Student: The target is a PilZ domain-containing protein from Pseudomonadota: MKDTHRIEPREQVTLSLQLIGGGSGVIRDISASGLYFETDSEQQVGSLIDFEIELDTPGGPMKFKAQGQIVRIEPQGGRAGVGVKLLASRLVPVE

The starting nanobody, numbered sequentially, is: DVQLQASGGGSVQAGGSLRLSCVASQNIDRFLFMGWYRQVPGSQRERVALIVGDDTYAAGSVEGRFTISRDNAKNSIYLQMNNLKPEDSAVYYCRALSSYSYWGQGTQVTVSS

Backbone model:
Amino acid sequence: MKDTHRIEPREQVTLSLQLIGGGSGVIRDISASGLYFETDSEQQVGSLIDFEIELDTPGGPMKFKAQGQIVRIEPQGGRAGVGVKLLASRLVPVE
Amino acid sequence: DVQLQASGGGSVQAGGSLRLSCVASQNIDRFLFMGWYRQVPGSQRERVALIVGDDTYAAGSVEGRFTISRDNAKNSIYLQMNNLKPEDSAVYYCRALSSYSYWGQGTQVTVSS
């Protein structure tokens, strides 16, 4: 099939997570209700975390402030995989 | 895989109204956000309005005129566009984001003076 005029229906994005108070990670999966990220920082099930989510997409970079609760932690090759229940998220005002 | 289908575009006179709809093939609770973007030929896509959880955001150029809304039961978002201006003419795309960014096919809006 030679359809070079089709609009790409999806594109891969890299979503980074910056913990308020320090620490960072890479988001592997995200939805309206939760996310999963990998980090070197120590985390604790049940903790409430405040964080920023950052992405670079068409239309410019975007940043969200969010709060969530850690609901699971599992090993990921020497790092922690962290599941988070999202409690709130809002876009940081940008252009 | 996620499919987004946008509709509701058309031609109107300046001052008129249109309502765009975007239907997702899956439950829209799976996305961090959904929204509307627009593009004129030769320009980059620009953000028009987003819905993030219970909050909505609109670009300054459309604030007060455009309203984004969501109906989870219908897996849909909408853009109510009031007091349309010629500079609003563009192809409007809906978008949903999780691990991937998904785009609809687009719907043309043409506003004549």

Tutor: Every structure and effect on binding here comes from a model's predictions, not from measurement.

Student: The first trial pairs V52W in the binder's CDR2 with S98Y in CDR3. V52 rests against target F64, and S98 against target I30. What happens?

Tutor: Computed binding drops sharply from the starting design, which remains the reference, our best so far. W52 lies against target R90 and L91 instead of F64, while Y98 hydrogen-bonds to target D29 and touches I30 and S31. Binder L50 and Y57 lose contacts, suggesting that the added bulk displaces CDR2.

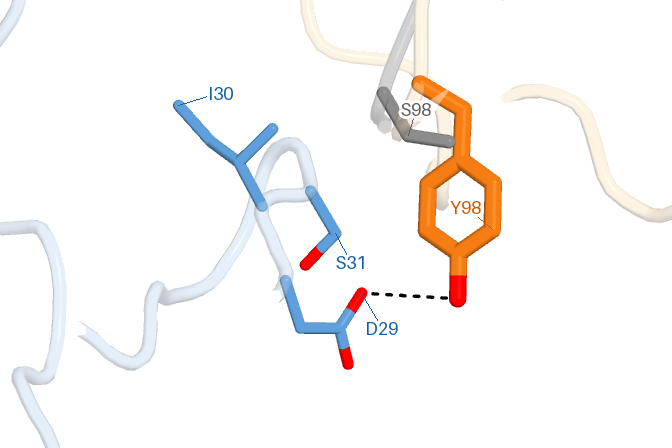
S98Y beside target D29, I30 and S31, with the old side chain gray, the new orange and the target blue. Here and below, any dashes link polar atoms that lie close in one sampled model; some don't hold up in repeat predictions, and the text doesn't count them.

Student: And S98F alone, at that same contact with target I30?

Tutor: A large predicted loss. F98 meets target D29 and I30, and binder D1 loses its salt bridge to target R10. A ring probably crowds this spot.

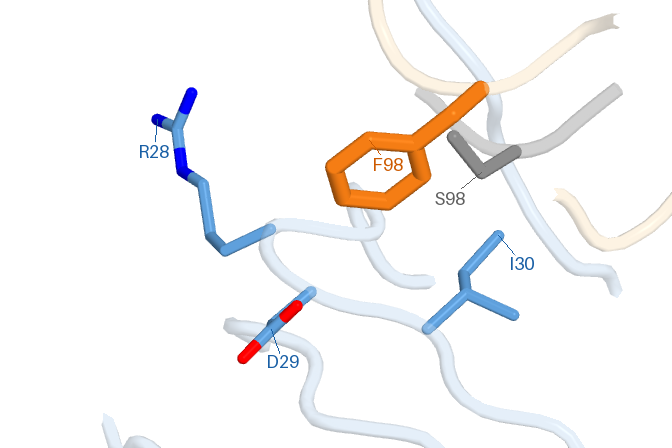
S98F with target R28, D29 and I30.

Student: S101 in CDR3 lies against target E11, their backbones hydrogen-bonded. What does S101T do?

Tutor: Predicted affinity decreases. Threonine keeps those contacts and adds target V13, but binder Y57 leaves target L91. The contacts offer no clear explanation.

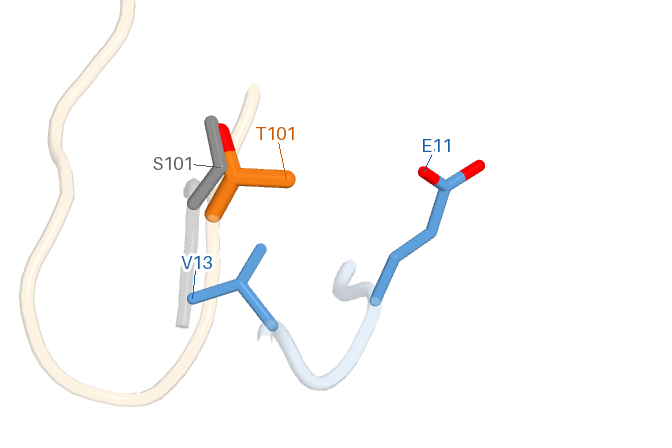
S101T with target E11 and V13.

Student: G53 in CDR2 has no steady contact with the target. How does G53K fare?

Tutor: Computed binding goes up, making this the reference. Lysine only grazes target A32, so the benefit may lie in replacing a flexible glycine and steadying the loop.

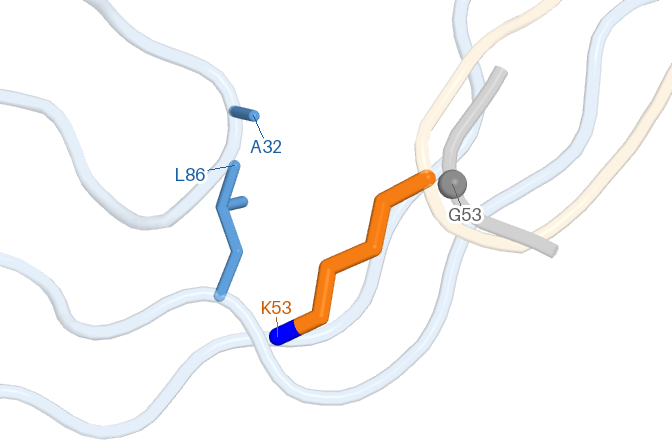
G53K with target A32 and L86.

Student: Next are K53W, at that light contact with target A32, and L97F in CDR3, where leucine touches target V13.

Tutor: The pair is far inferior by the score. W53 hydrogen-bonds to the backbone of target A32 and reaches L86; F97 meets target L15 and L55. But binder S101 loses its backbone bond to target E11, and Y102 leaves target R10. Either ring might be pushing CDR3 out of place.

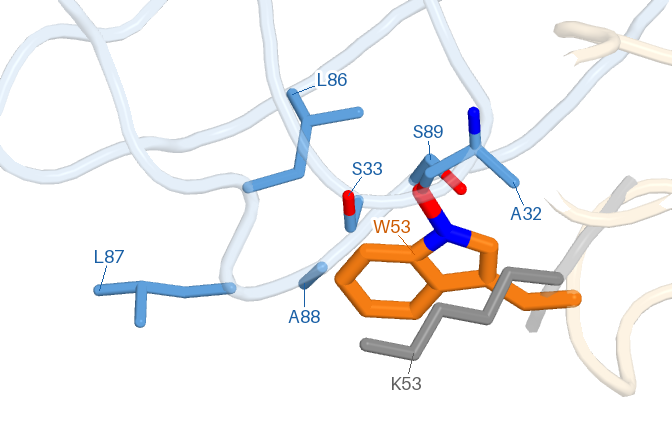
K53W with target A32, S33 and L86 through S89.

Student: What about F33V in CDR1 with A58Y in CDR2? F33 sits against target L55, and A58 has no lasting contact.

Tutor: A predicted gain, and both carry forward. V33 just brushes target L55 and L91, and Y58 makes no steady contact. Binder L97 now reaches target L55, perhaps using the freed space, though neither substitution can be credited alone.

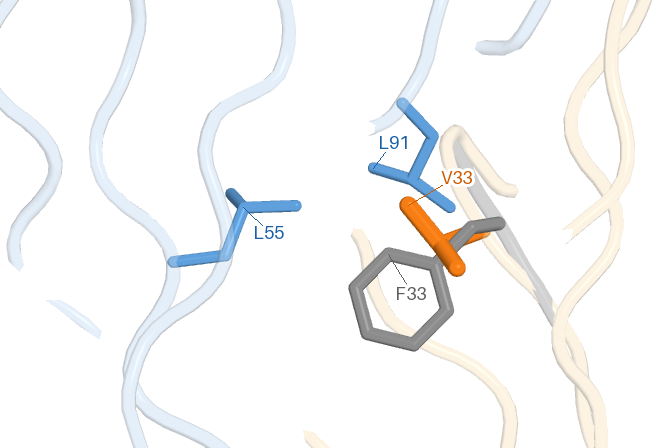
F33V with target L55 and L91.

Student: Now D54M with R95I. In CDR2, D54 hydrogen-bonds to target S89, including its backbone; in CDR3, R95 skims target D56, T57 and P58.

Tutor: This design is less likely to bind, by the model. M54 trades those bonds for contact with target L86, L87 and A88, and I95 touches nothing steadily. Binder D29 and F31 also lose their backbone bonds to target A32. The added nonpolar contact seems a poor replacement for the hydrogen bonds.

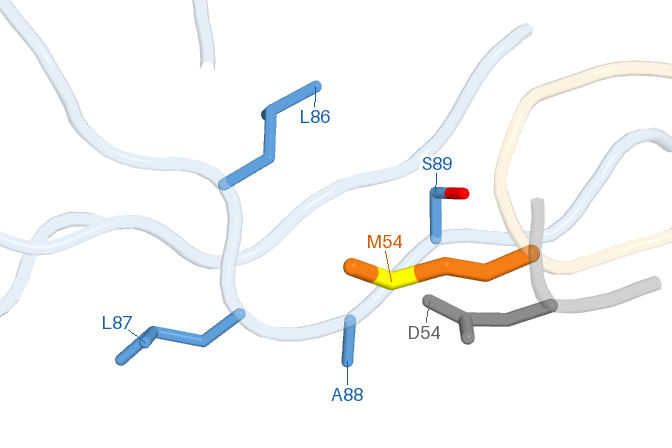
D54M with target L86, L87, A88 and S89.

Student: Suppose V52F joins L97F. V52 now touches target F64 and L91, and L97 touches target V13 and L55.

Tutor: Predicted affinity falls steeply. F52 spreads over target A32, F64 and S89, and F97 adds target L15, but binder D54 loses its bonds to S89. The ring at 52 may be intruding on them.

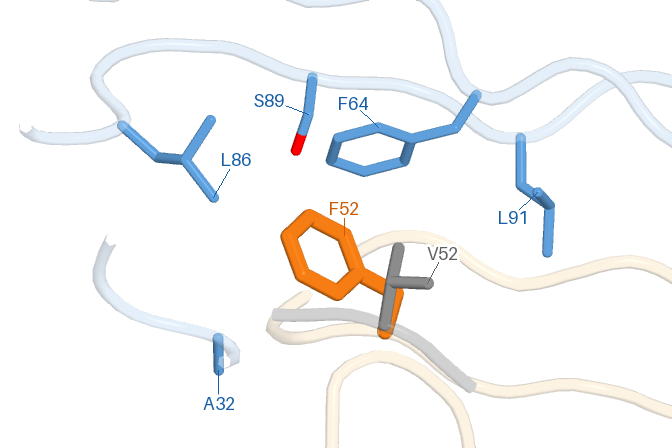
V52F with target A32, F64, L86, S89 and L91.

Student: And V52H by itself, replacing the valine against target F64 and L91?

Tutor: Computed binding again goes far down. Histidine keeps both contacts and hydrogen-bonds to target S89, while binder D54 loses its own bonds there. Even a polar ring appears too large beside D54.

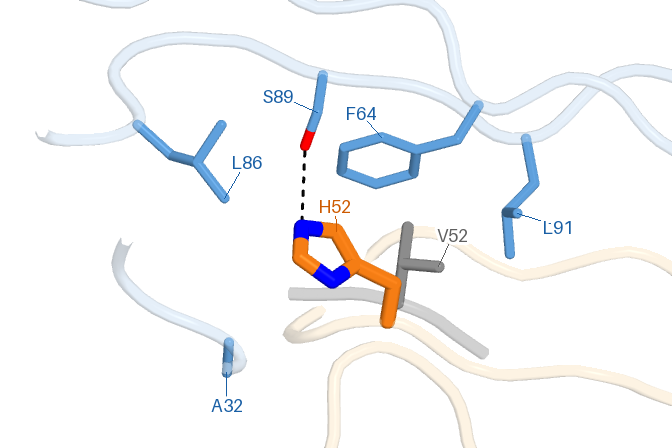
V52H with target A32, F64, L86, S89 and L91.

Student: D55 in CDR2 leans on target R90 and hydrogen-bonds to the backbone of L91. What comes of D55I?

Tutor: The predicted loss is large. Isoleucine retains only the R90 contact, and binder D54 again lets go of target S89. A bulky, branched side chain may disturb this turn.

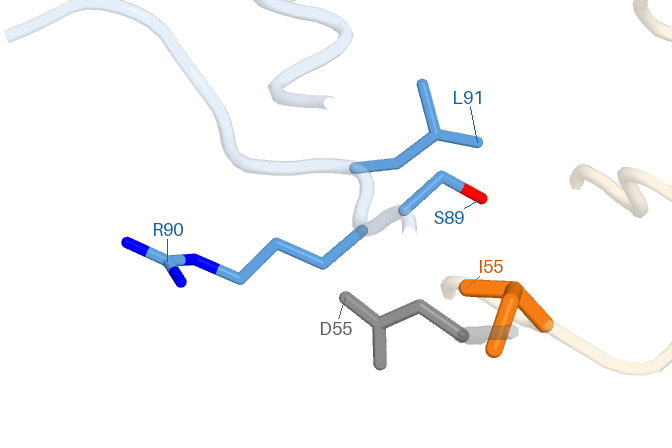
D55I with target S89, R90 and L91.

Student: Y100 in CDR3 lies along target R10, E11 and Q12. How about Y100S?

Tutor: Predicted affinity is about the same, so the reference stays. Serine hydrogen-bonds to target R10 and Q12, which plausibly makes up for the missing ring on this polar stretch.

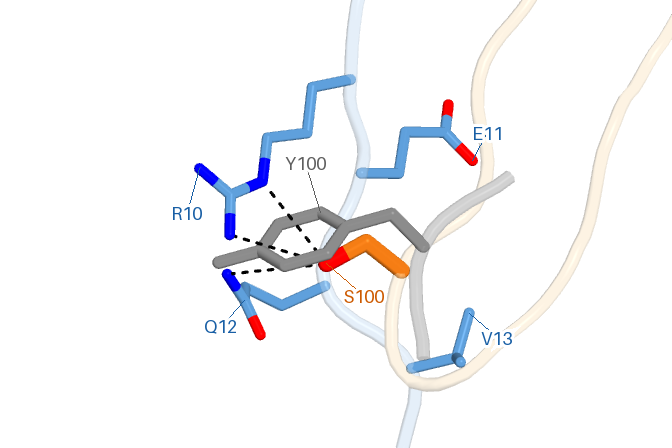
Y100S with target R10, E11, Q12 and V13.

Student: What of R95K, where arginine lightly touches target D56, T57 and P58?

Tutor: Computed binding holds level, and arginine stays. Lysine keeps the positive charge and still grazes target D56 and P58, so little changes.

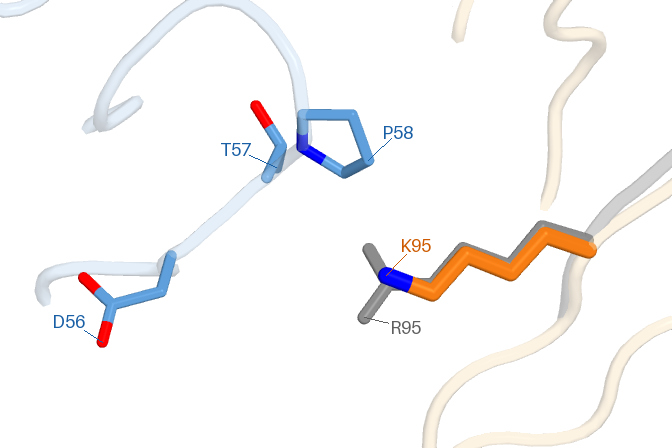
R95K with target D56, T57 and P58.

Student: Y102 in CDR3 rests on target R10. What does Y102F do?

Tutor: Neither a predicted gain nor a loss, so it is not kept. Phenylalanine makes the same contact, suggesting that the hydroxyl contributes little.

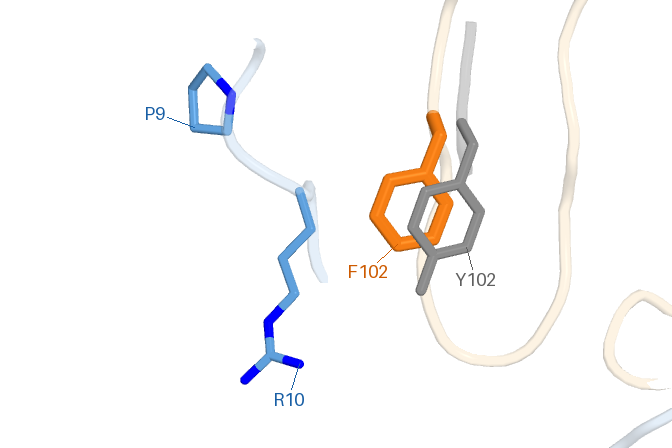
Y102F with target P9 and R10.

Student: Then V52T with S99T. V52 touches target F64 and L91, while S99 in CDR3 shares a backbone hydrogen bond with target V13.

Tutor: This is superior by the score and becomes the reference. T52, close to valine in size, stays on target F64. T99 keeps the backbone bond and adds contact with target D29, and binder L32 gains target L55. These small changes may refine the fit without crowding, but their shares cannot be separated.

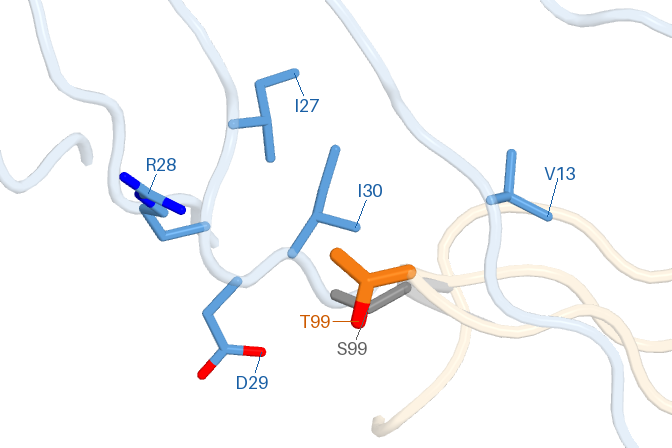
S99T with target V13, I27, R28, D29 and I30.

Student: D55 now touches target R90 and L91, still bonding to the latter's backbone. What about D55A?

Tutor: Predicted affinity is essentially unchanged, and aspartate stays. Alanine keeps only R90, while binder T52 and Y57 pick up target L91. The hydrogen bond looks dispensable, so isoleucine's cost more likely came from its shape and the disruption of binder D54.

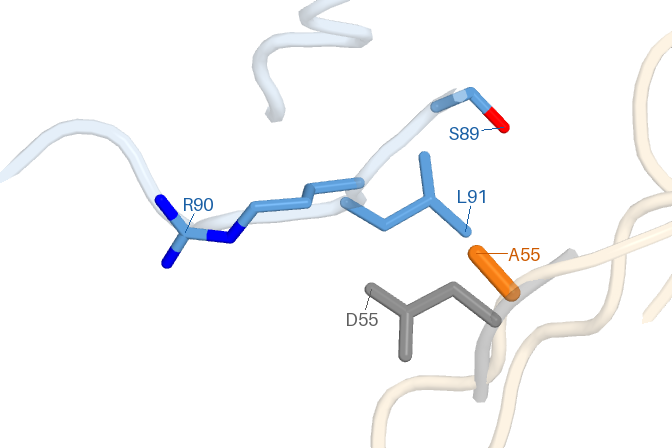
D55A with target S89, R90 and L91.

Student: S98 is only brushing target V13, L15 and I30. How does S98K do?

Tutor: Computed binding goes down. Lysine forms a salt bridge with target D29 and a hydrogen bond to the backbone of I30, yet binder L32 loses target L55. As with the rings, size probably outweighs the new contacts.

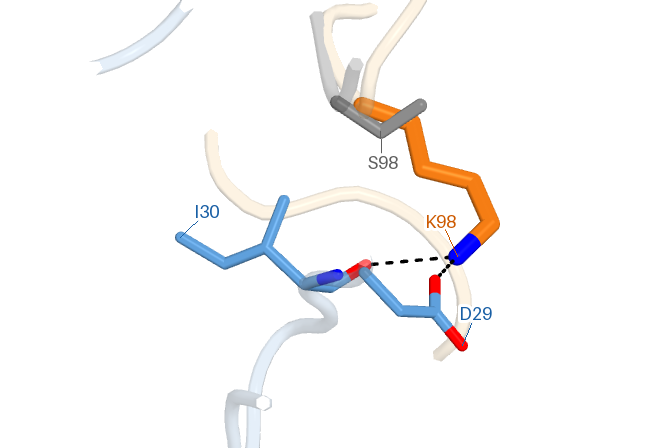
S98K with target D29 and I30.

Student: And T52H, where threonine sits against target F64?

Tutor: The model rates it less likely to bind. Histidine adds target A32 and S89, hydrogen-bonding to the latter, and binder D54 once more loses its bonds there. That supports the idea that they compete for space.

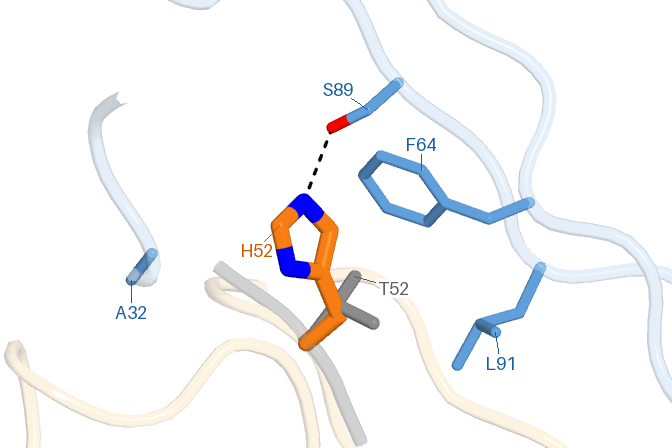
T52H with target A32, F64, S89 and L91.

Student: What about K53L with S101R? K53 touches target A32, and S101 has its backbone bond to target E11.

Tutor: Computed binding hardly moves, so the reference stands. L53 touches target A32 and S33. R101 keeps the backbone bond, reaches target V13 and forms a salt bridge with E11. Exposed salt bridges often add little, though the substitutions could also offset each other.

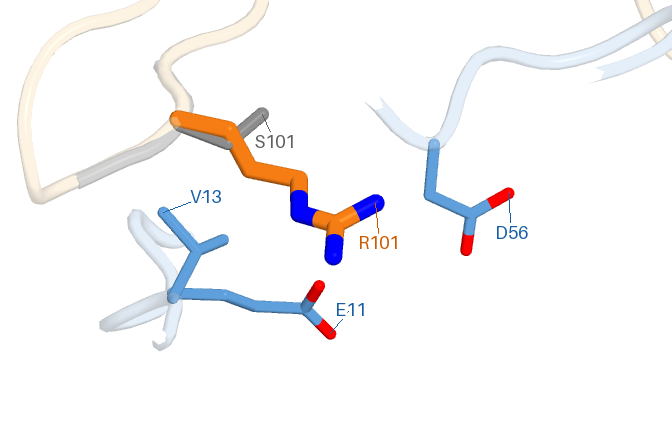
S101R with target E11, V13 and D56.

Student: Which design is best overall?

Tutor: The one carrying F33V, V52T, G53K, A58Y and S99T, a large predicted gain over the start, with a confidently modelled interface: DVQLQASGGGSVQAGGSLRLSCVASQNIDRFLVMGWYRQVPGSQRERVALITKDDTYYAGSVEGRFTISRDNAKNSIYLQMNNLKPEDSAVYYCRALSTYSYWGQGTQVTVSS

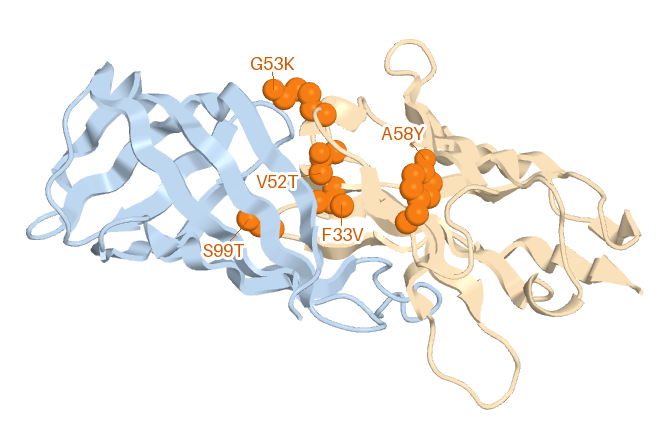
The final complex, with the target pale blue, the binder pale orange and the changed side chains as orange spheres.

Student: So what does this target want from a binder?

Tutor: The predictions favor a nonpolar center held between hydrogen bonds. Binder L32, L50 and L97 cover the patch formed by target V13, I30, L55, M62, F64 and L91. Around it, the backbones of binder D29 and F31 bond to target A32, T99 to V13, and S101 to E11. Binder D54 bonds to target S89, and every trial that breaks this link shows a predicted loss. Framework residues Y37, R45, R47 and W103 hold the target's loop around P58.

On the binder, the predictions favor valine or threonine at 52, serine at 98, aspartate at 54 and lysine over glycine at 53. Valine at 33 with tyrosine at 58, and threonine at 99 with threonine at 52, are supported only as pairs. There is some latitude: alanine at 55, lysine at 95, serine at 100 and phenylalanine at 102 are each tolerated.

They disfavor rings at 52, large side chains at 98, isoleucine at 55, threonine at 101 and possibly phenylalanine at 97, which appears only in pairs. Above all, avoid bulk that adds contacts at the expense of the existing hydrogen bonds.